# A helical minibinder against the putative transcriptional regulator YisR

The starting design was a 94-residue helical minibinder directed at YisR, a putative HTH-type transcriptional regulator from Cytophagales. All structures and binding outcomes described here came from computational prediction, and none was measured in an assay.

Target sequence: MKPELERGITNLATASFKAFRLCQPAFESHWHYHPELELVYFARGKGVRFIGDAISLYDEGSLFLIGESLPHTFVSYADEQGELVEAYCIQFPPNLLDSFAECKPLAAFFESARCGLSFPNPAAVLVTLLKETVHQTGTAALVRLIELLDRLSNVPEREPILQQAYQRHAVMTGAATRIRTAVDYINTHYQRPVSLQEIAHACHFSPNAFCRWFRQHMGVTFVDYLNKVRLTHVCQLLTATDLPISQIATQAGFDNISTLNRLFQARLGTSPGKYRAGVLRQ

Starting binder: DEERERLERRVREGFRIFVEFLRRNRRNPRLRRRLFNAFFQQMNQFLDEYGDDLREFFRELARRLRERNNESYVDELVRRMEELLRFREEERRR

Here is the predicted structure of the unmutated complex.
């Protein structure tokens, strides 16, 4: 499986979280941030971690929890003997467990990760659960992830990577605040028409300046991002309801079913109807 | 203001760690390329978030490093830092 470097929101249309193993001589990683939290364990290899405003070293056996929207990358390398870098990564949205009242205490733990959390010398049970989460699928993986997160929330020897939560200095610059404003605006309003003019105004830009700024900072156009949010909602409705596809299109914010069908095919390689039928067979 | 000074101290300490790591691994060009890529992506993000406020800070970091070291990897690092700052200054004017 190829290593994945992510920019912005990952499409979770078919899974609630993403878990994978990387094992190669070196990682080509990119500086990025996303709304998902990221739990990463370096079973082999070492290097330099770039997290928020901090640069520091890390060693084999390191376990980190990177909080919501905390920019990060790791420059990992193998030893002189050509040994491999081996990492286990789990990415999950901060609201993964919101449907479960019993999991509400974990919200504070996820919030504390905005400064980044380091777990030195993680207990063997944590490493085992993390590896099992990566190697399992479906319900079995989710069960292990929940236990892992619960145990991690109770580890007393966790260390903040940043002295303060990364977003504490939104007052110091407009860029991070404007990115959050733009993303929050899209997530709040995607179910209705959102003109370029209106979102640009909400972020204190002219329309042309907003387009360039958004693409520079998000890696995709505003329209592409809006459509990804809408398509994610369509996929959720296709799997969770029996609503007609035309009604789903309207609820997700598409003007008509023809537009949805075109974009769904272009982005997902299938039709909404075939997608729904395929999900039911599984 | 005080939070800006704390940020600058953290970034300065991280820069010191980064440069020392580069020095210890100065004969590994593949690792150096990856380290530069990560550093400049982080620096670009800082400039996005803090704008002109951090431009002079990074100029001073680059100037002090060049004054203290004349090895080729330092020259490349400083040159790229100055290029990024110039590119962003031109972009801002547009």
């Amino acid at each position: 499986m190829k290593p994945e470097l992510e920019r912005g929101i990952t499409n979770l249309a078919t899974a609630s979280f993403k878990a994978f193993r990387l094992c190669q001589p070196a990682f080509e990683s990119h500086w990025h941030y996303h709304p998902e939290l990221e739990l990463v364990y370096f079973a082999r290899g070492k290097g330099v971690r770039f997290i928020g405003d901090a640069i520091s070293l890390y060693d084999e056996g390191s376990l980190f929890l990177i909080g919501e929207s905390l920019p990060h990358t790791f420059v990992s390398y193998a030893d002189e003997q050509g040994e491999l870098v081996e990492a286990y990564c789990i990415q999950f949205p901060p609201n993964l467990l919101d449907s479960f009242a019993e999991c509400k205490p974990l919200a504070a733990f996820f919030e504390s990760a905005r400064c980044g959390l380091s777990f030195p010398n993680p207990a063997a049970v944590l490493v085992t659960l993390l590896k099992e989460t990566v190697h399992q699928t479906g319900t079995a993986a989710l069960v292990r992830l929940i236990e892992l997160l619960d145990r991690l929330s109770n580890v007393p020897e966790r260390e903040p990577i940043l002295q303060q939560a990364y977003q504490r200095h939104a007052v110091m610059t407009g860029a991070a605040t404007r990115i959050r404003t733009a993303v929050d605006y899209i997530n709040t309003h995607y179910q209705r028409p959102v003109s370029l003019q209106e979102i640009a105004h909400a972020c204190h830009f002219s329309p042309n300046a907003f387009c360039r700024w958004f693409r520079q900072h998000m890696g995709v156009t505003f329209v592409d991002y809006l459509n990804k949010v809408r398509l994610t909602h369509v996929c959720q409705l296709l799997t969770a309801t029996d609503l007609p596809i035309s009604q789903i299109a309207t609820q997700a914010g598409f003007d008509n079913i023809s537009t949805l069908n075109r974009l769904f095919q272009a982005r997902l390689g299938t039709s909404p109807g075939k997608y729904r039928a395929g999900v039911l067979r599984q | 203001d005080e939070e800006r000074e704390r940020l600058e101290r953290r970034v300065r300490e991280g820069f010191r760690i980064f440069v020392e790591f580069l020095r210890r691994n100065r004969r590994n060009p593949r690792l150096r390329r990856r380290l530069f890529n990560a550093f400049f992506q982080q620096m670009n993000q800082f400039l996005d978030e803090y704008g002109d406020d951090l431009r002079e800070f990074f100029r001073e970091l680059a100037r002090r490093l060049r004054e203290r070291n004349n090895e080729s990897y330092v020259d490349e690092l400083v040159r790229r830092m100055e290029e990024l700052l110039r590119f962003r200054e031109e972009e801002r004017r547009r």

The binder lay with its first two helices across several target strands and their adjoining loops. Its Ile17, Phe18, Phe21, Leu31, Leu35, Ala38 and Phe39 covered a hydrophobic patch formed by target Val48, Phe50, Ile55, Leu57, Val75 and Tyr77. Binder Arg34, Gln41 and Gln42 made hydrogen bonds to the target backbone, and Arg10 formed a salt bridge with target Asp53.

Each mutant was built on, and compared with, the best design so far, called the reference. All edits refer to binder residues.

## Glu13→Arg

Glu13→Arg, in helix 1, was predicted to bind worse than the starting design. Neither side chain held a steady contact with the target, although binder Ile17 gained one with target Ser56. The contacts did not explain the cost of this charge reversal.

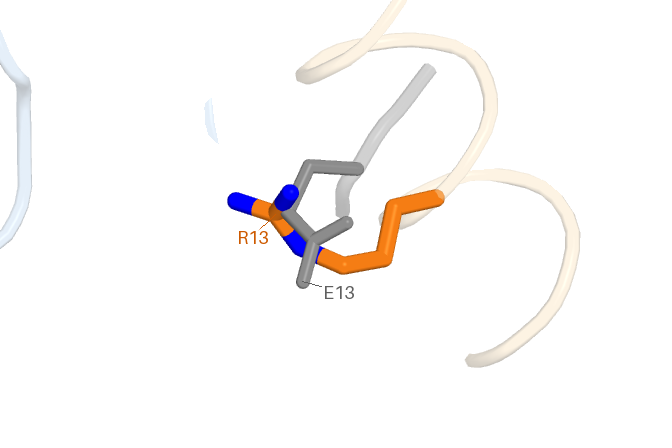
Glu13→Arg, with no target residue close enough to draw; close-ups show old side chains in gray, new ones in orange and target residues in blue. Throughout, dashed lines are the polar contacts of just the one model drawn; some don't hold up in repeat predictions, and the text doesn't count them.

## Gly14→Arg

Predicted affinity was lower for Gly14→Arg. The glycine had only grazed target Ile55, whereas arginine lay against Ile55 and Asp53 and hydrogen-bonded to the Asp53 backbone. The binder moved, gaining some contacts but losing those of its Leu7, Ile17 and Phe18 with target Asp53, Leu57 and Ile55, respectively. The long side chain probably disturbed the seating of helix 1.

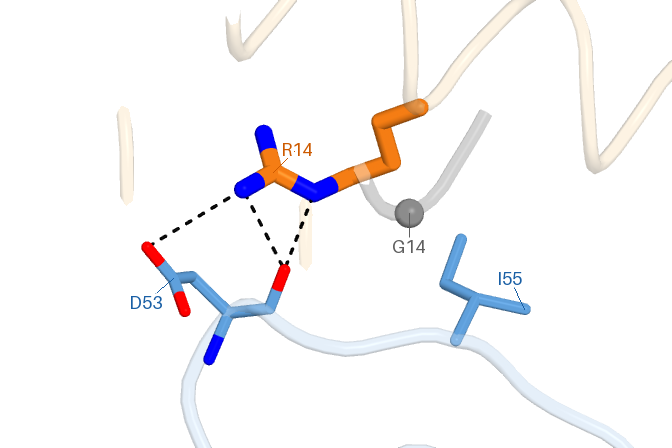
Gly14→Arg beside target Asp53 and Ile55.

## Arg34→Met

The calculation disfavored Arg34→Met, in helix 2. Arginine had rested against target Glu28 and hydrogen-bonded to the backbone of Ser76. Methionine touched Ala26, Glu28 and Val75 but could not donate that bond, and the added nonpolar contact apparently did not compensate.

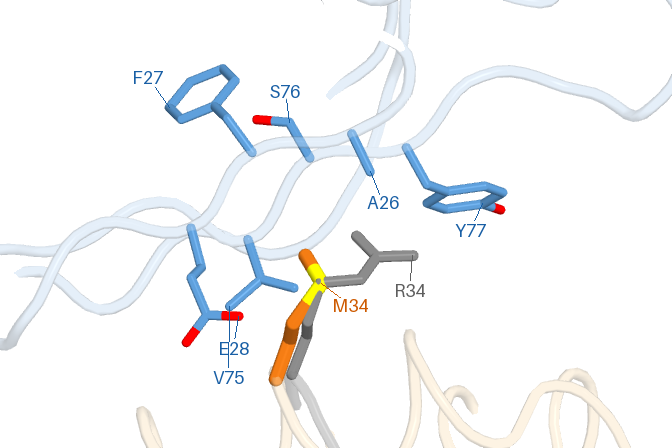
Arg34→Met among target Ala26, Glu28, Val75 and Ser76.

## Gln42→Asp

Gln42→Asp was predicted to bind far worse. Glutamine had fitted among target Trp31, Phe50 and Ile55 while hydrogen-bonding to the backbone of Gly52 and Ala54. The mutant could not be placed reliably on the target. Aspartate is shorter, lacks a side-chain donor and carries a charge, all plausible liabilities in this largely nonpolar niche.

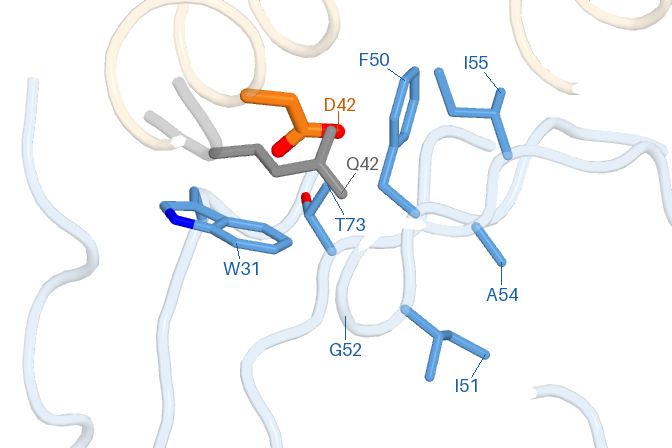
Gln42→Asp with target Trp31, Phe50, Gly52, Ala54 and Ile55.

## Glu20→Arg/Ala38→Gln/Tyr50→Arg

Predicted binding was sharply reduced for Glu20→Arg/Ala38→Gln/Tyr50→Arg, and no dependable complex emerged. In the reference, binder Glu20 had no steady partner, Tyr50 touched target His169, and Ala38 sat against target Phe50. Glutamine may have crowded the space left for alanine, but the edits were not separated.

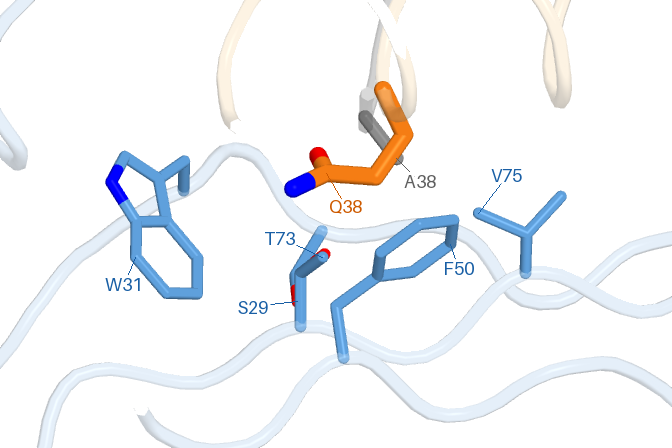
Ala38→Gln near target Ser29, Trp31, Phe50 and Val75.

## Glu13→Arg/Gln42→Leu/Glu49→Asn

Glu13→Arg/Gln42→Leu/Glu49→Asn was strongly disfavored by the calculation, which left the binder's position uncertain. Leucine could not reproduce the backbone hydrogen bonds of Gln42, while Glu49 had merely brushed target Met172, Gly174 and Ala175. Since Glu13→Arg was already unfavorable alone, the loss could not be assigned wholly to leucine.

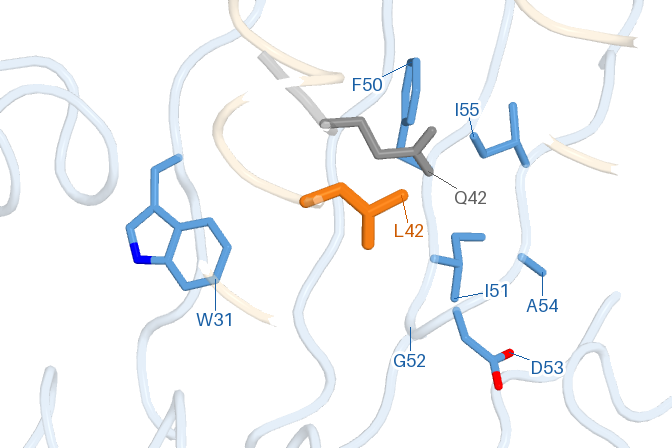
Gln42→Leu with target Trp31, Phe50, Gly52 and Ala54.

## Glu3→Asp/Leu7→Asp/Gln42→Val

Predicted affinity was much lower for Glu3→Asp/Leu7→Asp/Gln42→Val, again without a trustworthy placement. Binder Glu3 had been marginal to the interface, but Leu7 had touched target Asp53, so aspartate there risked repulsion. Valine at 42 offered neither the reach nor the amide of glutamine. Either change could have contributed.

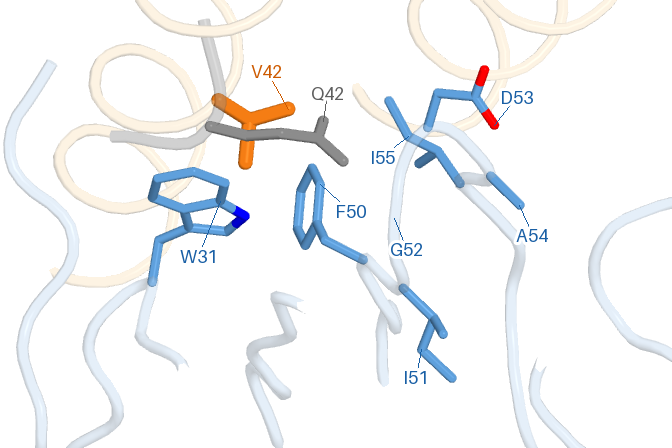
Gln42→Val with target Trp31, Phe50, Gly52 and Ile55.

## Gln45→Trp

Gln45→Trp, in helix 2, was predicted to bind better and became the reference. Glutamine had touched target Trp31 and Pro71. Tryptophan kept those partners and extended to Gly52, Asp53 and Tyr166. Its broad, flat indole ring probably covered this loop surface more fully, and no recorded hydrogen bond was given up in exchange.

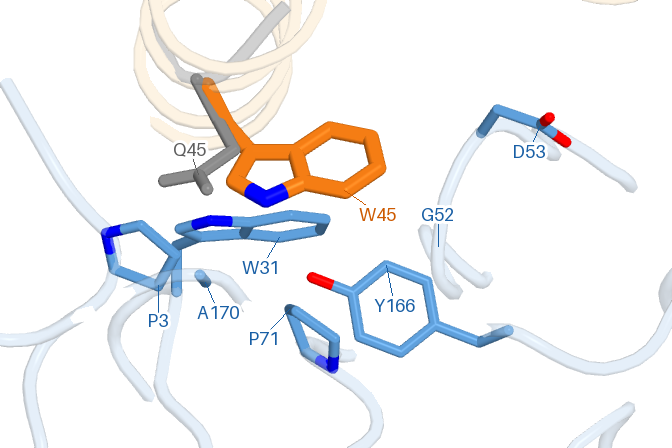
Gln45→Trp among target Trp31, Gly52, Asp53, Pro71 and Tyr166.

## Val11→Ala/Gln42→Met/Glu49→Met

Against the new reference, Val11→Ala/Gln42→Met/Glu49→Met was predicted to destabilize the complex. Met42 retained target Trp31, Phe50 and Ile55 and added Asp53, but lost the backbone hydrogen bonds. Ala11 gave up a faint contact with target Asp53, and Met49 settled against target Val171 and Ala175. Methionine seemed to fill the niche without replacing its polar interactions, though its effect was not isolated.

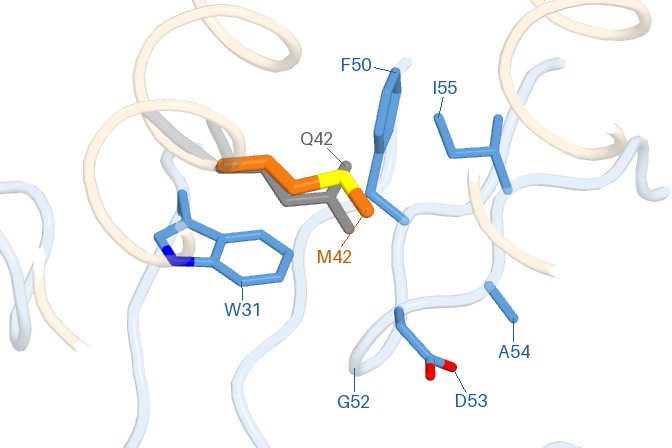
Gln42→Met with target Trp31, Phe50, Asp53 and Ile55.

## Phe18→Ile/Gln42→Lys/Phe46→Leu

Phe18→Ile/Gln42→Lys/Phe46→Leu had a far lower predicted affinity. Yet Lys42 preserved the hydrogen bonds to target Gly52 and Ala54, Ile18 still met target Phe50 and Ile55, and Leu46 still met target Asp53. The contacts therefore gave no clear explanation. Burying a charge or shrinking the aromatic side chains may have been costly; keeping the hydrogen bonds was evidently not enough.

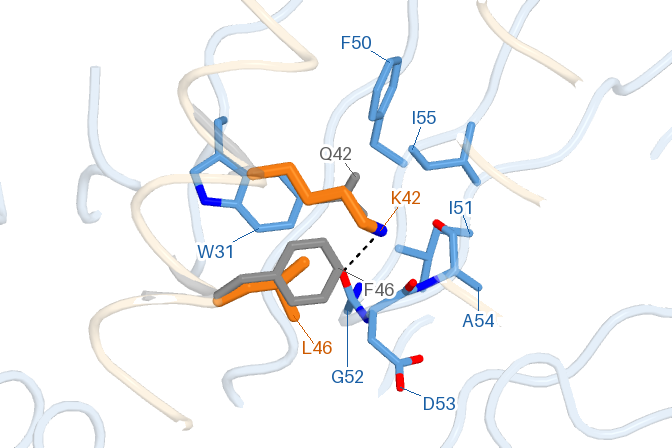
Gln42→Lys/Phe46→Leu with target Trp31, Phe50, Gly52, Asp53 and Ala54.

## Arg34→Val/Tyr50→Glu

The calculation heavily disfavored Arg34→Val/Tyr50→Glu. Valine touched target Val75 but, like methionine earlier, forfeited the hydrogen bond to Ser76. Glu50 lost the tyrosine's light contact with target Asp53, and its negative charge may have been unwelcome near that aspartate. Their separate contributions were unknown.

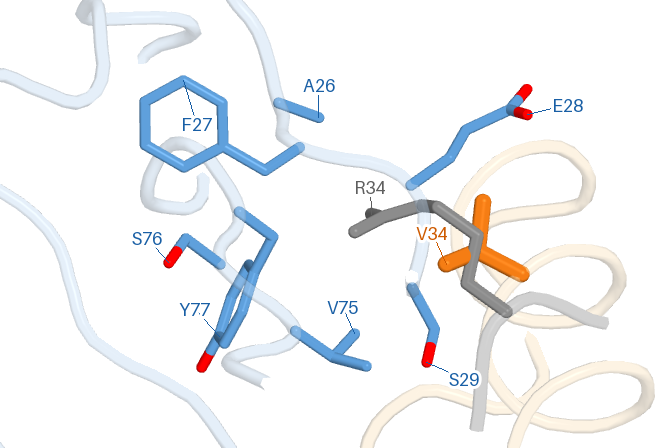
Arg34→Val near target Glu28, Val75 and Ser76.

## Tyr50→Arg/Asp52→Pro

Predicted binding was improved by Tyr50→Arg/Asp52→Pro, and both edits were carried forward. Position 50 exchanged a glancing contact with target Asp53 for one with Ala175, and binder Trp45 gained target His217. Position 52, in helix 3, had no steady target contact before or after. These small changes did not readily explain the gain, though proline can suit the beginning of a helix. Arg50 had also appeared in a strongly disfavored mutant, so its company seemed to matter.

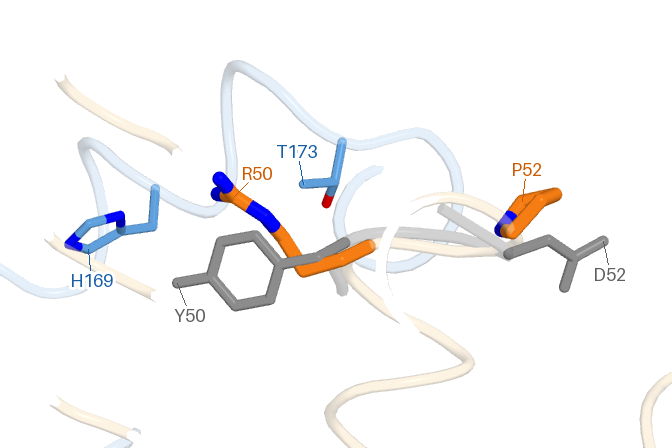
Tyr50→Arg/Asp52→Pro near target His169 and Thr173.

## Gln41→Met/Gln42→Glu

Gln41→Met/Gln42→Glu was predicted to bind much worse, and its placement was unreliable. Binder Gln41 had both leaned on target Trp31 and hydrogen-bonded to its backbone, a bond methionine was poorly equipped to make. Glutamate kept the shape of Gln42 but replaced its neutral amide with a charged group lacking a donor. Losing both amides probably undermined recognition of the target's loops.

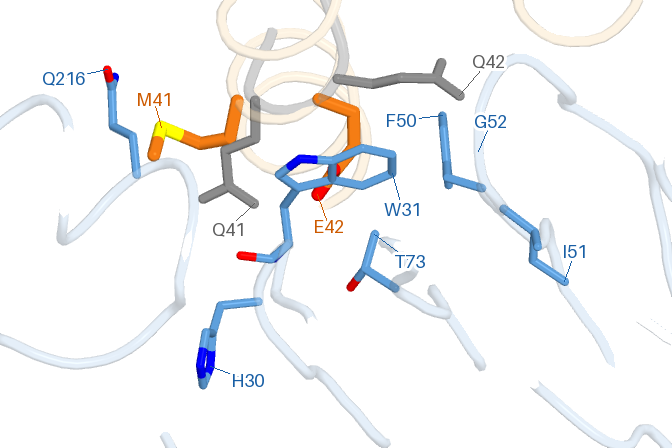
Gln41→Met/Gln42→Glu with target His30, Trp31, Phe50 and Gly52.

## Glu3→Val/Gln41→Arg

Glu3→Val/Gln41→Arg was predicted to destabilize the complex greatly. Arg41 still touched target Trp31 but no longer bonded to its backbone. Binder Arg34 and Trp45 also lost target Val75 and His217, respectively. Because position 3 made no steady contact in either form, the loss of Gln41 was the likelier cause.

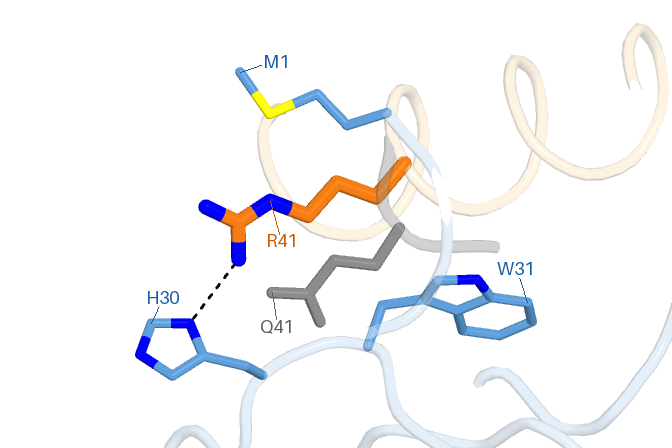
Gln41→Arg beside target Met1, His30 and Trp31.

## Val11→Leu/Phe21→Trp/Glu91→Gln

For Val11→Leu/Phe21→Trp/Glu91→Gln, predicted affinity was far lower. Trp21 met the same target residues as phenylalanine (Val48, Leu57 and Tyr77), Leu11 pressed closer to target Asp53, and position 91 had no steady contact. The binder shifted, and its Asn25 gained a hydrogen bond to target Tyr77, but Arg34 lost target Val75 and Ser76, and Trp45 lost His217. Extra bulk on helix 1 may have displaced helix 2.

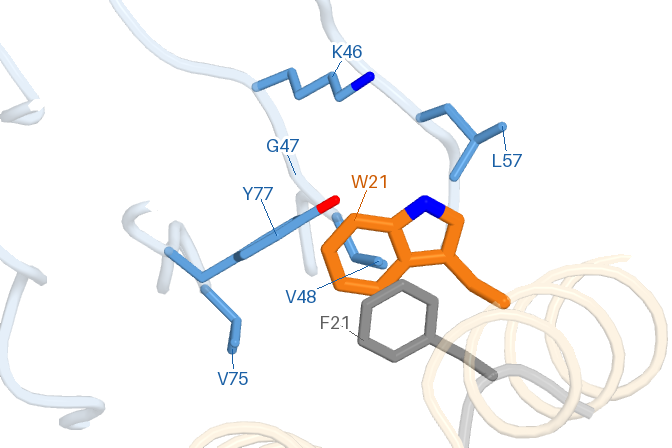
Phe21→Trp against target Val48, Leu57 and Tyr77.

## Arg24→Gln/Asp53→Glu/Leu54→His

The calculation favored Arg24→Gln/Asp53→Glu/Leu54→His, which became the reference. None of these positions, in helices 1 and 3, steadily touched the target before or after. The binder nevertheless resettled: its Gln42 and Trp45 gained contact with target Asp53, and Arg50 formed a salt bridge to that residue, while Trp45 left target His217. The benefit was presumably indirect and could not be credited to any one edit.

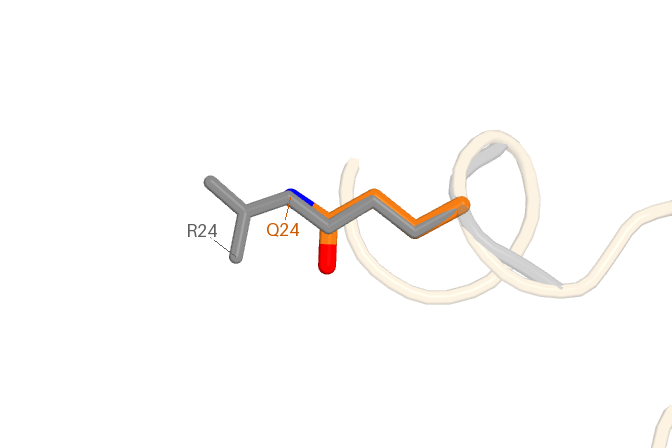
Arg24→Gln, with no target residue near enough to be drawn.

## Leu31→Glu/Phe46→Tyr

Predicted binding was greatly reduced by Leu31→Glu/Phe46→Tyr. Glu31 kept the leucine's contact with target Tyr77 and added Ala78, while Tyr46 stayed against target Asp53. However, the binder moved, and its Leu35 lost target Phe50. A charge at the edge of the hydrophobic patch may have loosened the fit, although the added hydroxyl at 46 could not be excluded as a cause.

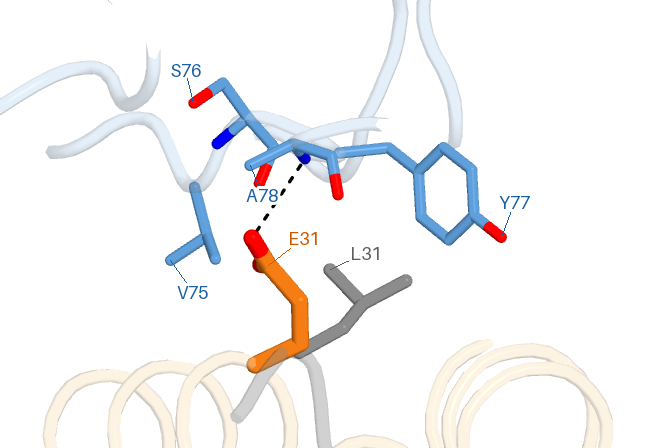
Leu31→Glu near target Val75, Tyr77 and Ala78.

## The final design

The best design carried Arg24→Gln/Gln45→Trp/Tyr50→Arg/Asp52→Pro/Asp53→Glu/Leu54→His. It was predicted to bind far better than the starting design, with a confidently modelled interface.

Final binder: DEERERLERRVREGFRIFVEFLRQNRRNPRLRRRLFNAFFQQMNWFLDERGPEHREFFRELARRLRERNNESYVDELVRRMEELLRFREEERRR

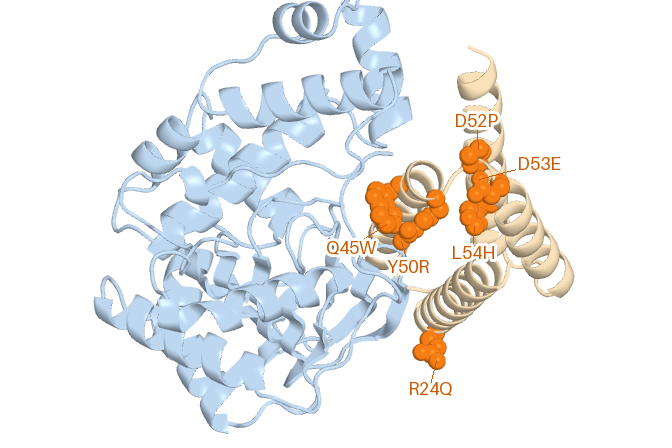
The final complex, with the target in pale blue, the binder in pale orange and the side chains that differ from the start as orange spheres.

## What the predictions favored for this target

The favored designs all kept a nonpolar face over the target strands. Binder Phe18 and Phe39 covered target Ile55, Ile17 and Phe21 covered Leu57, Leu31 met Tyr77, and Leu35 and a small Ala38 lay against Phe50. Mutants that resized these side chains or made them polar were disfavored, though always alongside other edits. Arginine in place of binder Gly14 was unfavorable by itself.

At the target's loops, the predictions favored neutral amides at binder positions 41 and 42, bonded to the backbone of target Trp31, Gly52 and Ala54. Every mutant lacking either glutamine had lower predicted affinity, whether the replacement was acidic, basic or hydrophobic. Arginine was preferred to nonpolar residues at 34, although its contact in the final complex was a hydrogen bond from its own backbone to target Ser29.

The clearest gain came from a large aromatic side chain at binder position 45, spread across target Trp31, Gly52, Asp53 and Pro71. Nearby, the final design offered target Asp53 a contact with Phe46 and a positive partner in Arg50. The predictions thus favored a snug hydrophobic face, intact glutamines and a tryptophan beside them, and argued against extra bulk on the contact face of helix 1 or acidic side chains near target Asp53.